# Substitutions in a minibinder against Rpo11

The target is DNA-directed RNA polymerase subunit Rpo11 from Nitrososphaerota.

Target sequence: MNAEVISSEPKEISISVTETDIGVLYIIQHELLKASNVDFAGVIVKHPLTNECWMRINSSSKPLTEVKKSAESAIKMADEFKQLFSSKLG

Starting minibinder sequence: MRERSEEDIELEALFRKNEILQKLLALLFDKFGDRLLEILSRSSDSESDRRLFRKAIVRIAEEIDAGRLDEAIAEAKEILEEEERRRRERS

Folding the sequences together gives this model.
């Protein structure tokens, strides 16, 4: 997987993500949409054959920070979900 | 530009960790889906309960596929609490 900020403005960023499952981007998108200062979070398939996807985020403040916070929140939730399964099955 | 490259590295590491955890979660849920349903069904004495728990497992899988992990976690906790409550009522 490769991730790169391809454009950055005070209230808008676009991130190119390649060689990944689009479901990862949906998870981060969902977390972004919970934030009250995020006005838009979208996942765009640029090249289905090359698996290039873009994320575009509009935020009233610091859109890259919101993306990082959302990715961290998603990690915490995936770990919580894993622990829930482990505790029930173990 | 080097500063943006370092930001790209940090961002990529976060996205990579998400990818690893999501793949692990998908494997765990797929591998243990039937086992989880079996455990939940052993604590119920009716086919309607078994159907309820099966539908919940399918819905949780759909939530995971859509990326709505918070909703999937909440529903998983809800169905496990409901199973525990029904088990206590039977005892």
């Amino acid at each position: 997987m490769n991730a790169e900020v391809i454009s950055s403005e005070p209230k808008e960023i676009s991130i190119s993500v390649t060689e990944t499952d689009i479901g990862v981007l949906y998870i981060i998108q969902h977390e972004l949409l919970k934030a009250s200062n995020v006005d838009f979070a979208g996942v765009i398939v640029k090249h289905p054959l090359t698996n290039e996807c873009w994320m575009r985020i509009n935020s009233s403040s610091k859109p890259l920070t919101e993306v990082k916070k959302s990715a961290e929140s998603a990690i915490k939730m995936a770990d919580e979900f894993k622990q829930l399964f482990s505790s029930k099955l173990g | 530009m080097r500063e943006r490259s370092e930001e790209d590295i940090e961002l990529e590491a976060l996205f990579r960790k998400n990818e690893i955890l999501q793949k692990l979660l998908a494997l765990l849920f797929d591998k243990f889906g039937d086992r989880l349903l079996e455990i939940l069904s052993r604590s119920s004495d009716s086919e309607s309960d078994r159907r309820l728990f099966r539908k919940a497992i399918v819905r949780i899988a759909e939530e995971i596929d859509a990326g709505r992990l918070d909703e999937a976690i909440a529903e998983a906790k809800e169905i496990l609490e409901e199973e525990e409550r029904r088990r206590r009522e039977r005892s």

All structures and binding outcomes here come from computation, and none has been measured.

## Leu25Thr

Leu25Thr likely makes the binder neither tighter nor looser than the starting design, which remains the incumbent. In the binder's first helix, Leu25 packs against target Phe81 and Phe85, while the shorter threonine reaches only Phe81. Binder Ala76 also loses contact with Phe81, yet neither loss appears costly.

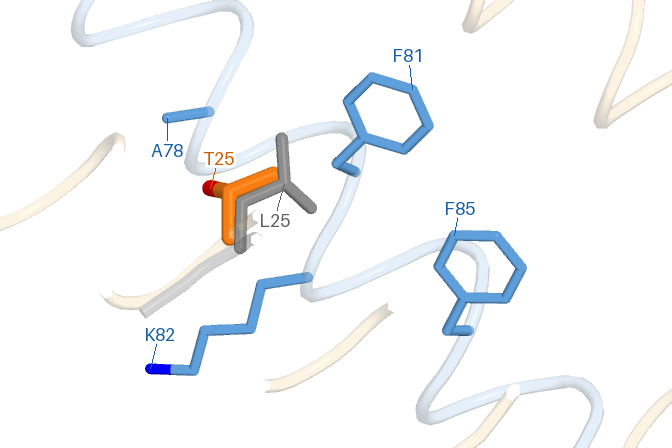
Leu25Thr near target Ala78, Phe81, Lys82 and Phe85, with the old side chain in gray, the new one in orange and target residues in blue. Here and below, any dashes link polar atoms that lie close in one sampled model; the discussion ignores those that don't recur across predictions.

## Ala72Arg

With Ala72Arg, predicted binding gets much worse. Ala72, in the binder's third helix, sits against target Phe81, and with arginine there the complex cannot be modelled with confidence. A long, charged side chain probably does not fit where a methyl group meets an aromatic ring.

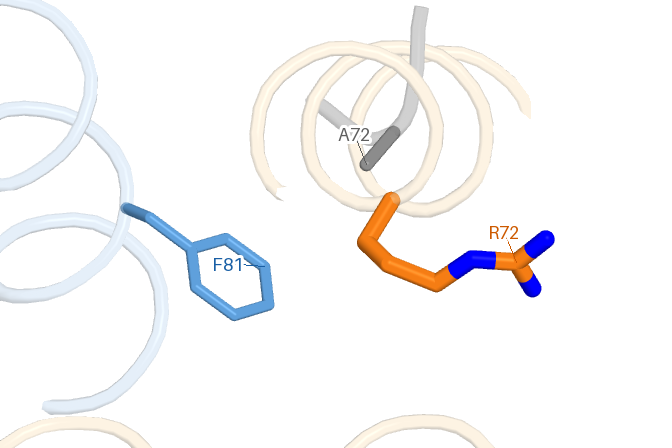
Ala72Arg beside target Phe81.

## Phe15Trp + Phe32Leu

Introduced together, Phe15Trp + Phe32Leu are a large setback for predicted binding. Both lie in the first helix. Phe15 fills a hydrophobic pocket of target Met1, Val17, Leu25, Ile28, Met55, Val67 and Ala71; tryptophan keeps most of these, trading Ala71 for Ala3. Position 32 shifts from target Leu89 to Phe85.

Binder Glu12 and Asn18 also lose hydrogen bonds to the target backbone. The larger ring may push the helix out of place, but this variant cannot separate the two substitutions.

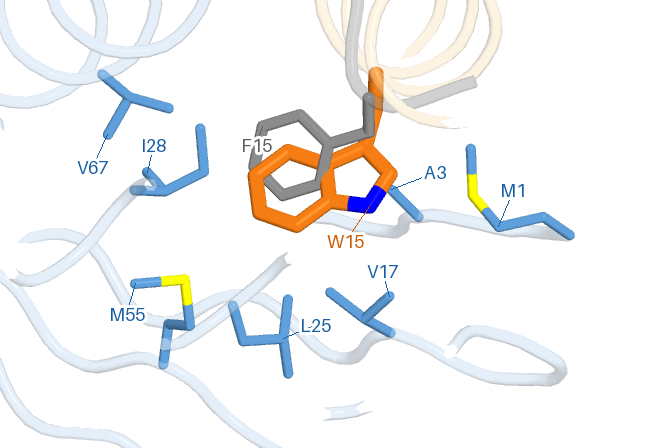
Phe15Trp among target Met1, Ala3, Val17, Leu25, Ile28, Met55 and Val67.

## Gly33Ser

The modelled interaction of the Gly33Ser variant gains a great deal of strength, and it becomes the incumbent. Neither glycine nor serine makes steady contact with the target from this first-helix position. Elsewhere, binder Arg16 gains a hydrogen bond to target Asn2, while binder Asp8 loses one to the backbone of target Val5.

These small exchanges do not explain the gain. Serine may steady the helix, since it allows the backbone less freedom than glycine.

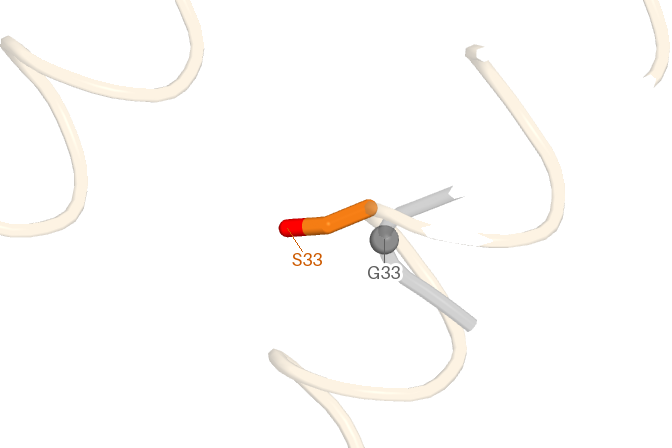
Gly33Ser, with no target residue close enough to be drawn.

## Phe15Leu

As a result of Phe15Leu, predicted affinity decreases sharply. Leucine still touches target Met1, Val17 and Ile28, but loses Ala3, Leu25, Met55, Val67 and Ala71. Being hydrophobic is apparently not enough: the pocket seems to need the reach and broad face of the phenyl ring.

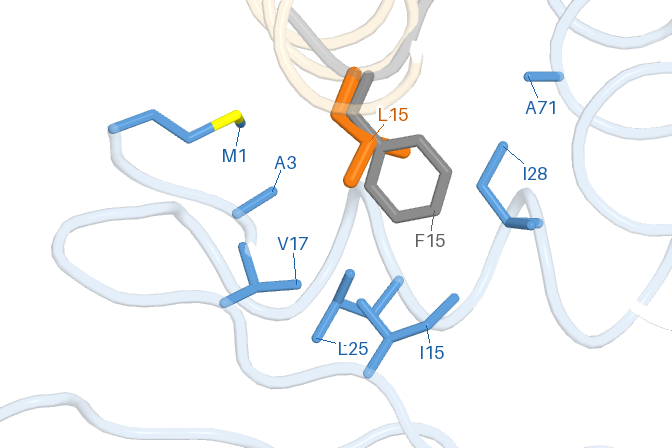
Phe15Leu among target Met1, Ala3, Ile15, Val17, Leu25, Ile28 and Ala71.

## Ile73Leu + Ala76Leu

Ile73Leu + Ala76Leu is predicted to be favorable for binding, and both substitutions join Ser33 in the incumbent. In the third helix, Leu73 keeps isoleucine's contacts with target Met77, Glu80 and Phe81. Ala76 only grazes target Phe81 and Leu84, whereas Leu76 packs against Phe81 and Phe85.

Fuller coverage of these aromatic rings is a plausible cause, as is leucine's greater preference for helices compared with isoleucine. Neither substitution can be credited alone.

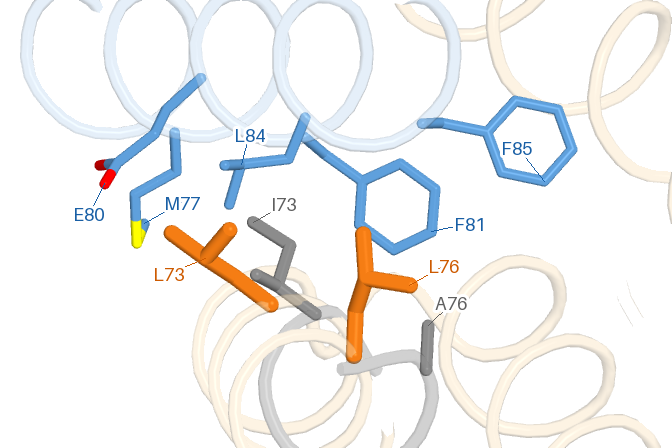
Ile73Leu + Ala76Leu beside target Met77, Glu80, Phe81, Leu84 and Phe85.

## Asn18Met

Asn18Met likely makes the binder looser than the incumbent. From the first helix, Asn18 donates a hydrogen bond to the backbone of target Ala71 and rests against Ile75. Methionine keeps Ile75 and adds target Val24, Ile27 and Ala74, but cannot form that bond. Binder Leu14 also loses target Ala71 and Glu72. The extra packing seems a poor substitute for a polar contact that positions the helix.

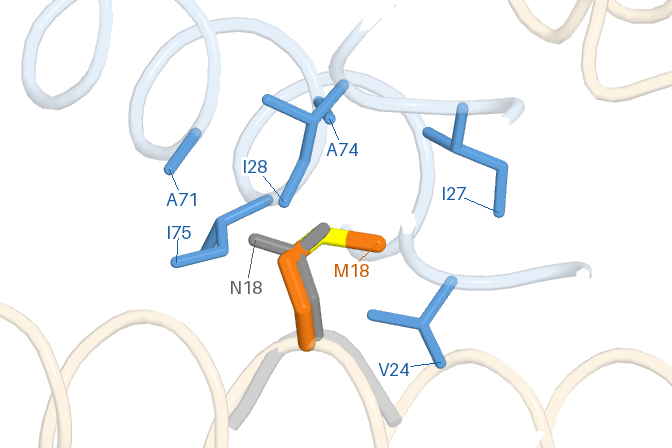
Asn18Met among target Val24, Ile27, Ile28, Ala71, Ala74 and Ile75.

## Phe32Ile

When it comes to Phe32Ile, computed binding gets far worse. Isoleucine touches target Phe85 and Leu89 just as phenylalanine does, although binder Leu14 loses target Ala71 and Glu72. The local contacts do not account for the drop. Isoleucine offers less surface than an aromatic ring, and its branching next to the backbone may suit the helix poorly.

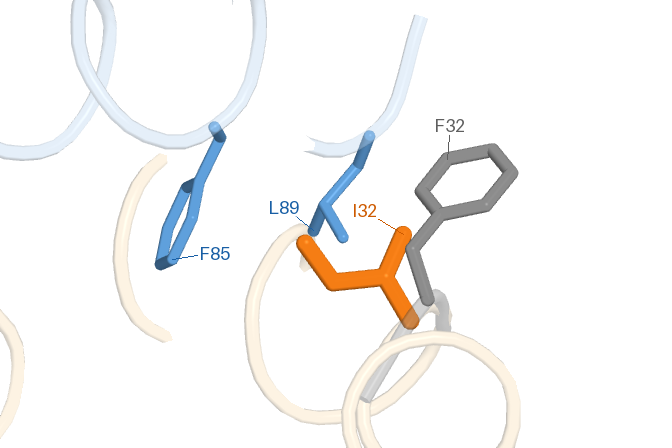
Phe32Ile beside target Phe85 and Leu89.

## Phe32Leu

Introduced on its own, Phe32Leu is a setback for predicted binding, though a smaller one than Phe32Ile. Target Phe85 and Leu89 again remain the partners. Since both aliphatic side chains fall short, the size or flat shape of the ring probably matters. This substitution may also have contributed to the loss with Phe15Trp + Phe32Leu, though that variant has a different background.

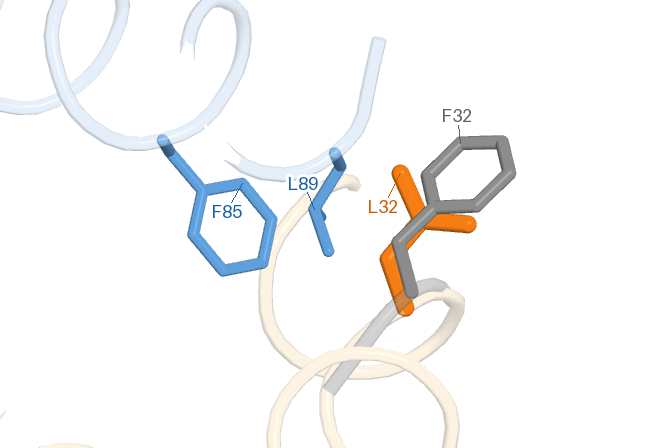
Phe32Leu beside target Phe85 and Leu89.

## Leu28His

The interaction modelled for the Leu28His variant loses strength against the incumbent. Leu28, in the first helix, lies against target Lys82, while histidine leaves it for Phe85. Leucine can cover the hydrocarbon part of a lysine side chain, and the more polar imidazole is probably a poorer match for this largely nonpolar patch.

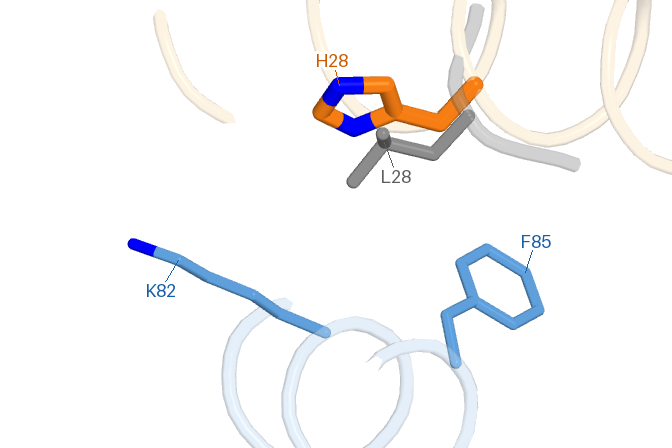
Leu28His near target Lys82 and Phe85.

## Leu25Phe

With Leu25Phe, predicted affinity falls steeply. In the incumbent, Leu25 contacts target Ala78 and Phe81, and phenylalanine keeps only Phe81. Binder Leu36 also loses target Phe85 and Lys88. Because the smaller threonine is tolerated in the starting design, crowding by the ring is a likelier cause than the loss of one partner.

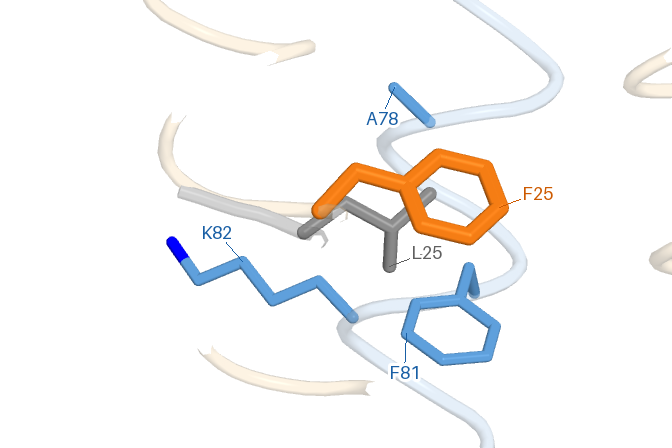
Leu25Phe near target Ala78, Phe81 and Lys82.

## Leu73Ser

Leu73Ser is strongly unfavorable for predicted binding. Leucine spans target Met77, Glu80 and Phe81, whereas serine reaches only Phe81. Isoleucine covers the same partners as leucine in the earlier designs, which suggests that this position needs a sizeable hydrophobic side chain. A small, polar one leaves the patch poorly covered.

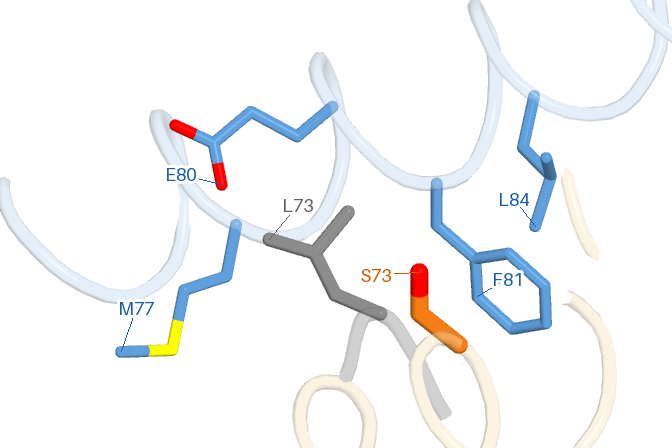
Leu73Ser beside target Met77, Glu80, Phe81 and Leu84.

## Leu14Ala

Leu14Ala is expected to make a much looser binder than the incumbent. Leu14, in the first helix, lies across target Lys68, Ala71 and Glu72, while alanine makes only faint contact with Ala71. Although two of these partners are charged, their carbon chains offer nonpolar surface, and burying it appears to matter.

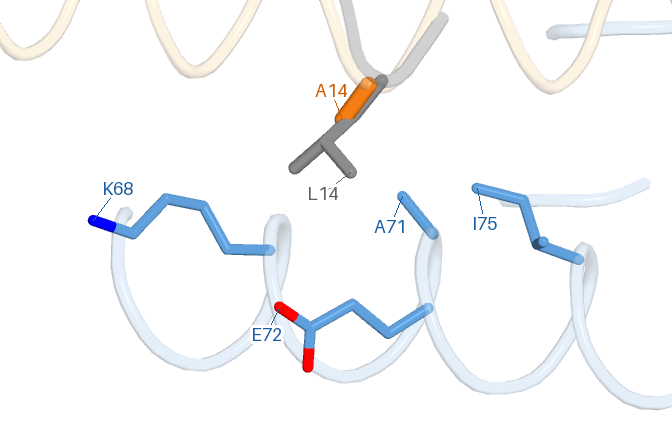
Leu14Ala near target Lys68, Ala71, Glu72 and Ile75.

## Lys17Ile + Asn18Met

For Lys17Ile + Asn18Met, predicted binding gets much worse. The binder shifts on the target. In the first helix, Lys17 touches only target Ile75, whereas Ile17 adds Lys68, Ala71 and Glu72. Met18 gives up asparagine's hydrogen bond to target Ala71 and its contact with Ile75, moving to Met1 and Ile28.

The new contacts seem to reflect a displaced helix more than a better fit. Asn18Met alone costs less, so Lys17Ile probably adds to the loss, at least in this pairing.

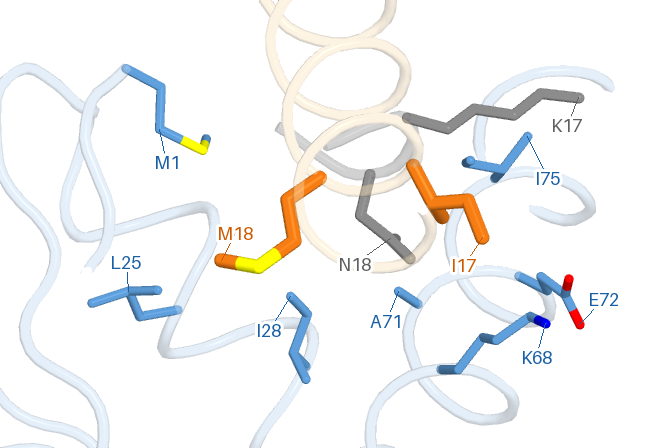
Lys17Ile + Asn18Met near target Met1, Leu25, Ile28, Lys68, Ala71, Glu72 and Ile75, with the old binder laid onto the new pose.

## Glu10Lys + Ala72Gly

In this binder, Glu10Lys + Ala72Gly is a predicted setback for binding. Glu10, in the first helix, forms a salt bridge with target Lys68; lysine reverses the charge and makes no lasting contact. Gly72 lacks alanine's methyl group and scarcely reaches target Phe81. Either loss could be responsible, and glycine may also loosen the third helix.

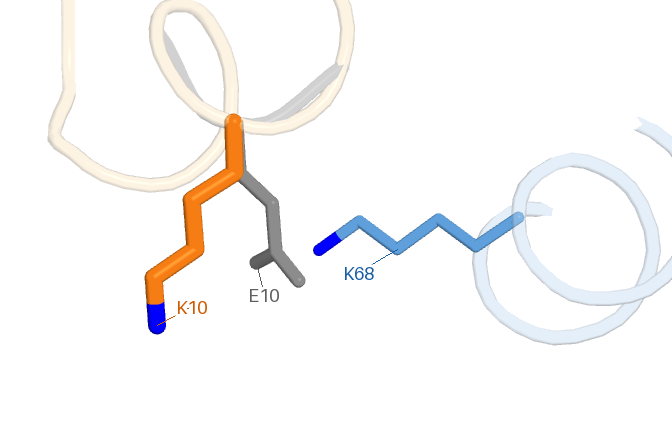
Glu10Lys near target Lys68.

## Asp70Asn + Leu80Val

The computed interaction of the Asp70Asn + Leu80Val variant loses considerable strength against the incumbent. Both positions are in the third helix. Asp70 makes a hydrogen bond to target His30 and a salt bridge with Lys34, and touches Met77. Asparagine forms hydrogen bonds with His30 and Lys34 but loses the salt bridge and Met77. Val80 keeps leucine's contact with target Lys88 and adds Leu84.

Removing the negative charge near target Glu31, and a new salt bridge from binder Glu84 to target Lys88, apparently do not compensate. The lost charge pairing, valine's weaker helix preference, or both may be the cause.

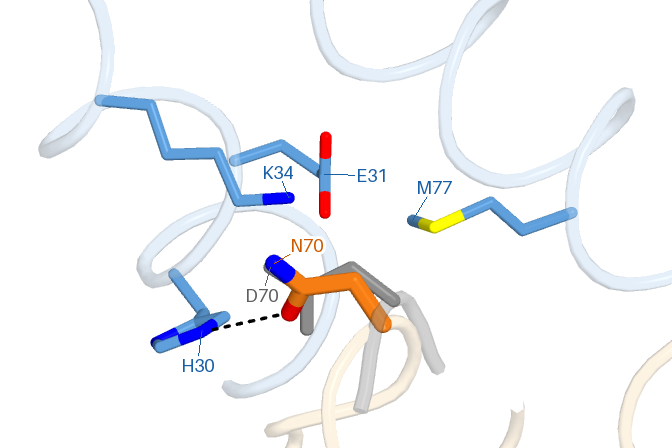
Asp70Asn near target His30, Glu31, Lys34 and Met77.

## Ala72Tyr

As a result of Ala72Tyr, predicted affinity decreases greatly. Alanine fits against target Phe81, but tyrosine, like arginine, leaves the binder without a reliably modelled placement. That an aromatic and a charged side chain fare alike points to size as the likely problem.

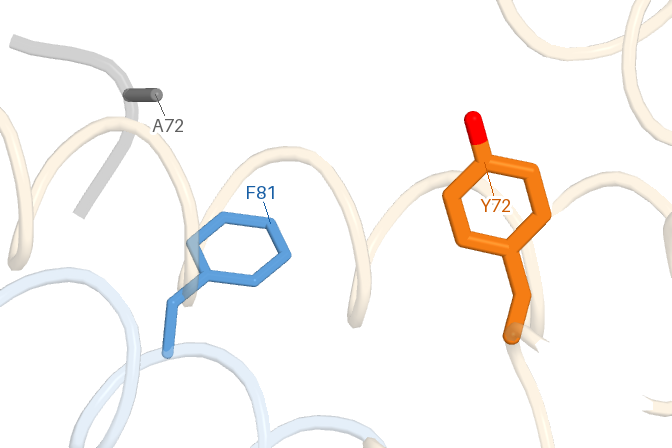
Ala72Tyr beside target Phe81, with the variant laid onto the earlier design's pose.

## The resulting design

The best design carries Gly33Ser + Ile73Leu + Ala76Leu. It is predicted to bind far better than the starting design, and its interface is modelled with confidence.

Final sequence: MRERSEEDIELEALFRKNEILQKLLALLFDKFSDRLLEILSRSSDSESDRRLFRKAIVRIAEEIDAGRLDEALAELKEILEEEERRRRERS

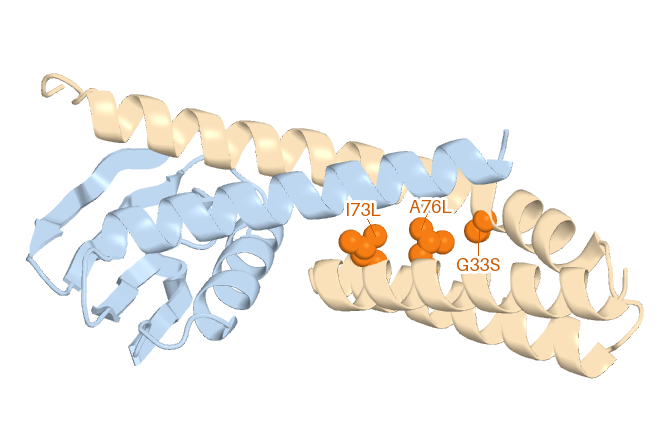
The whole final complex, with the target in pale blue, the binder in pale orange and the side chains that differ from the start as orange spheres.

## What Rpo11 wants from a binder

The predictions favor two well-fitted hydrophobic regions. In one, binder Phe15 fills the pocket around target Val17, Ile28 and Met55, with Leu14 covering the neighboring target helix. In the other, the binder surrounds target Phe81 and Phe85 using an aromatic ring at 32, leucines at 28, 73 and 76, a small alanine at 72, and a side chain no larger than leucine at 25.

Among polar residues, they favor binder Asn18 for its hydrogen bond to the backbone of target Ala71, and serine over glycine at 33, away from the target. Binder Glu10 and Asp70, facing target Lys68 and Lys34, also look worth keeping, although each is changed only alongside another substitution.

The models argue against bulk at binder positions 25 and 72, smaller side chains at 14, 15, 32 and 73, histidine at 28, and trading the hydrogen bond at 18 for more hydrophobic contact.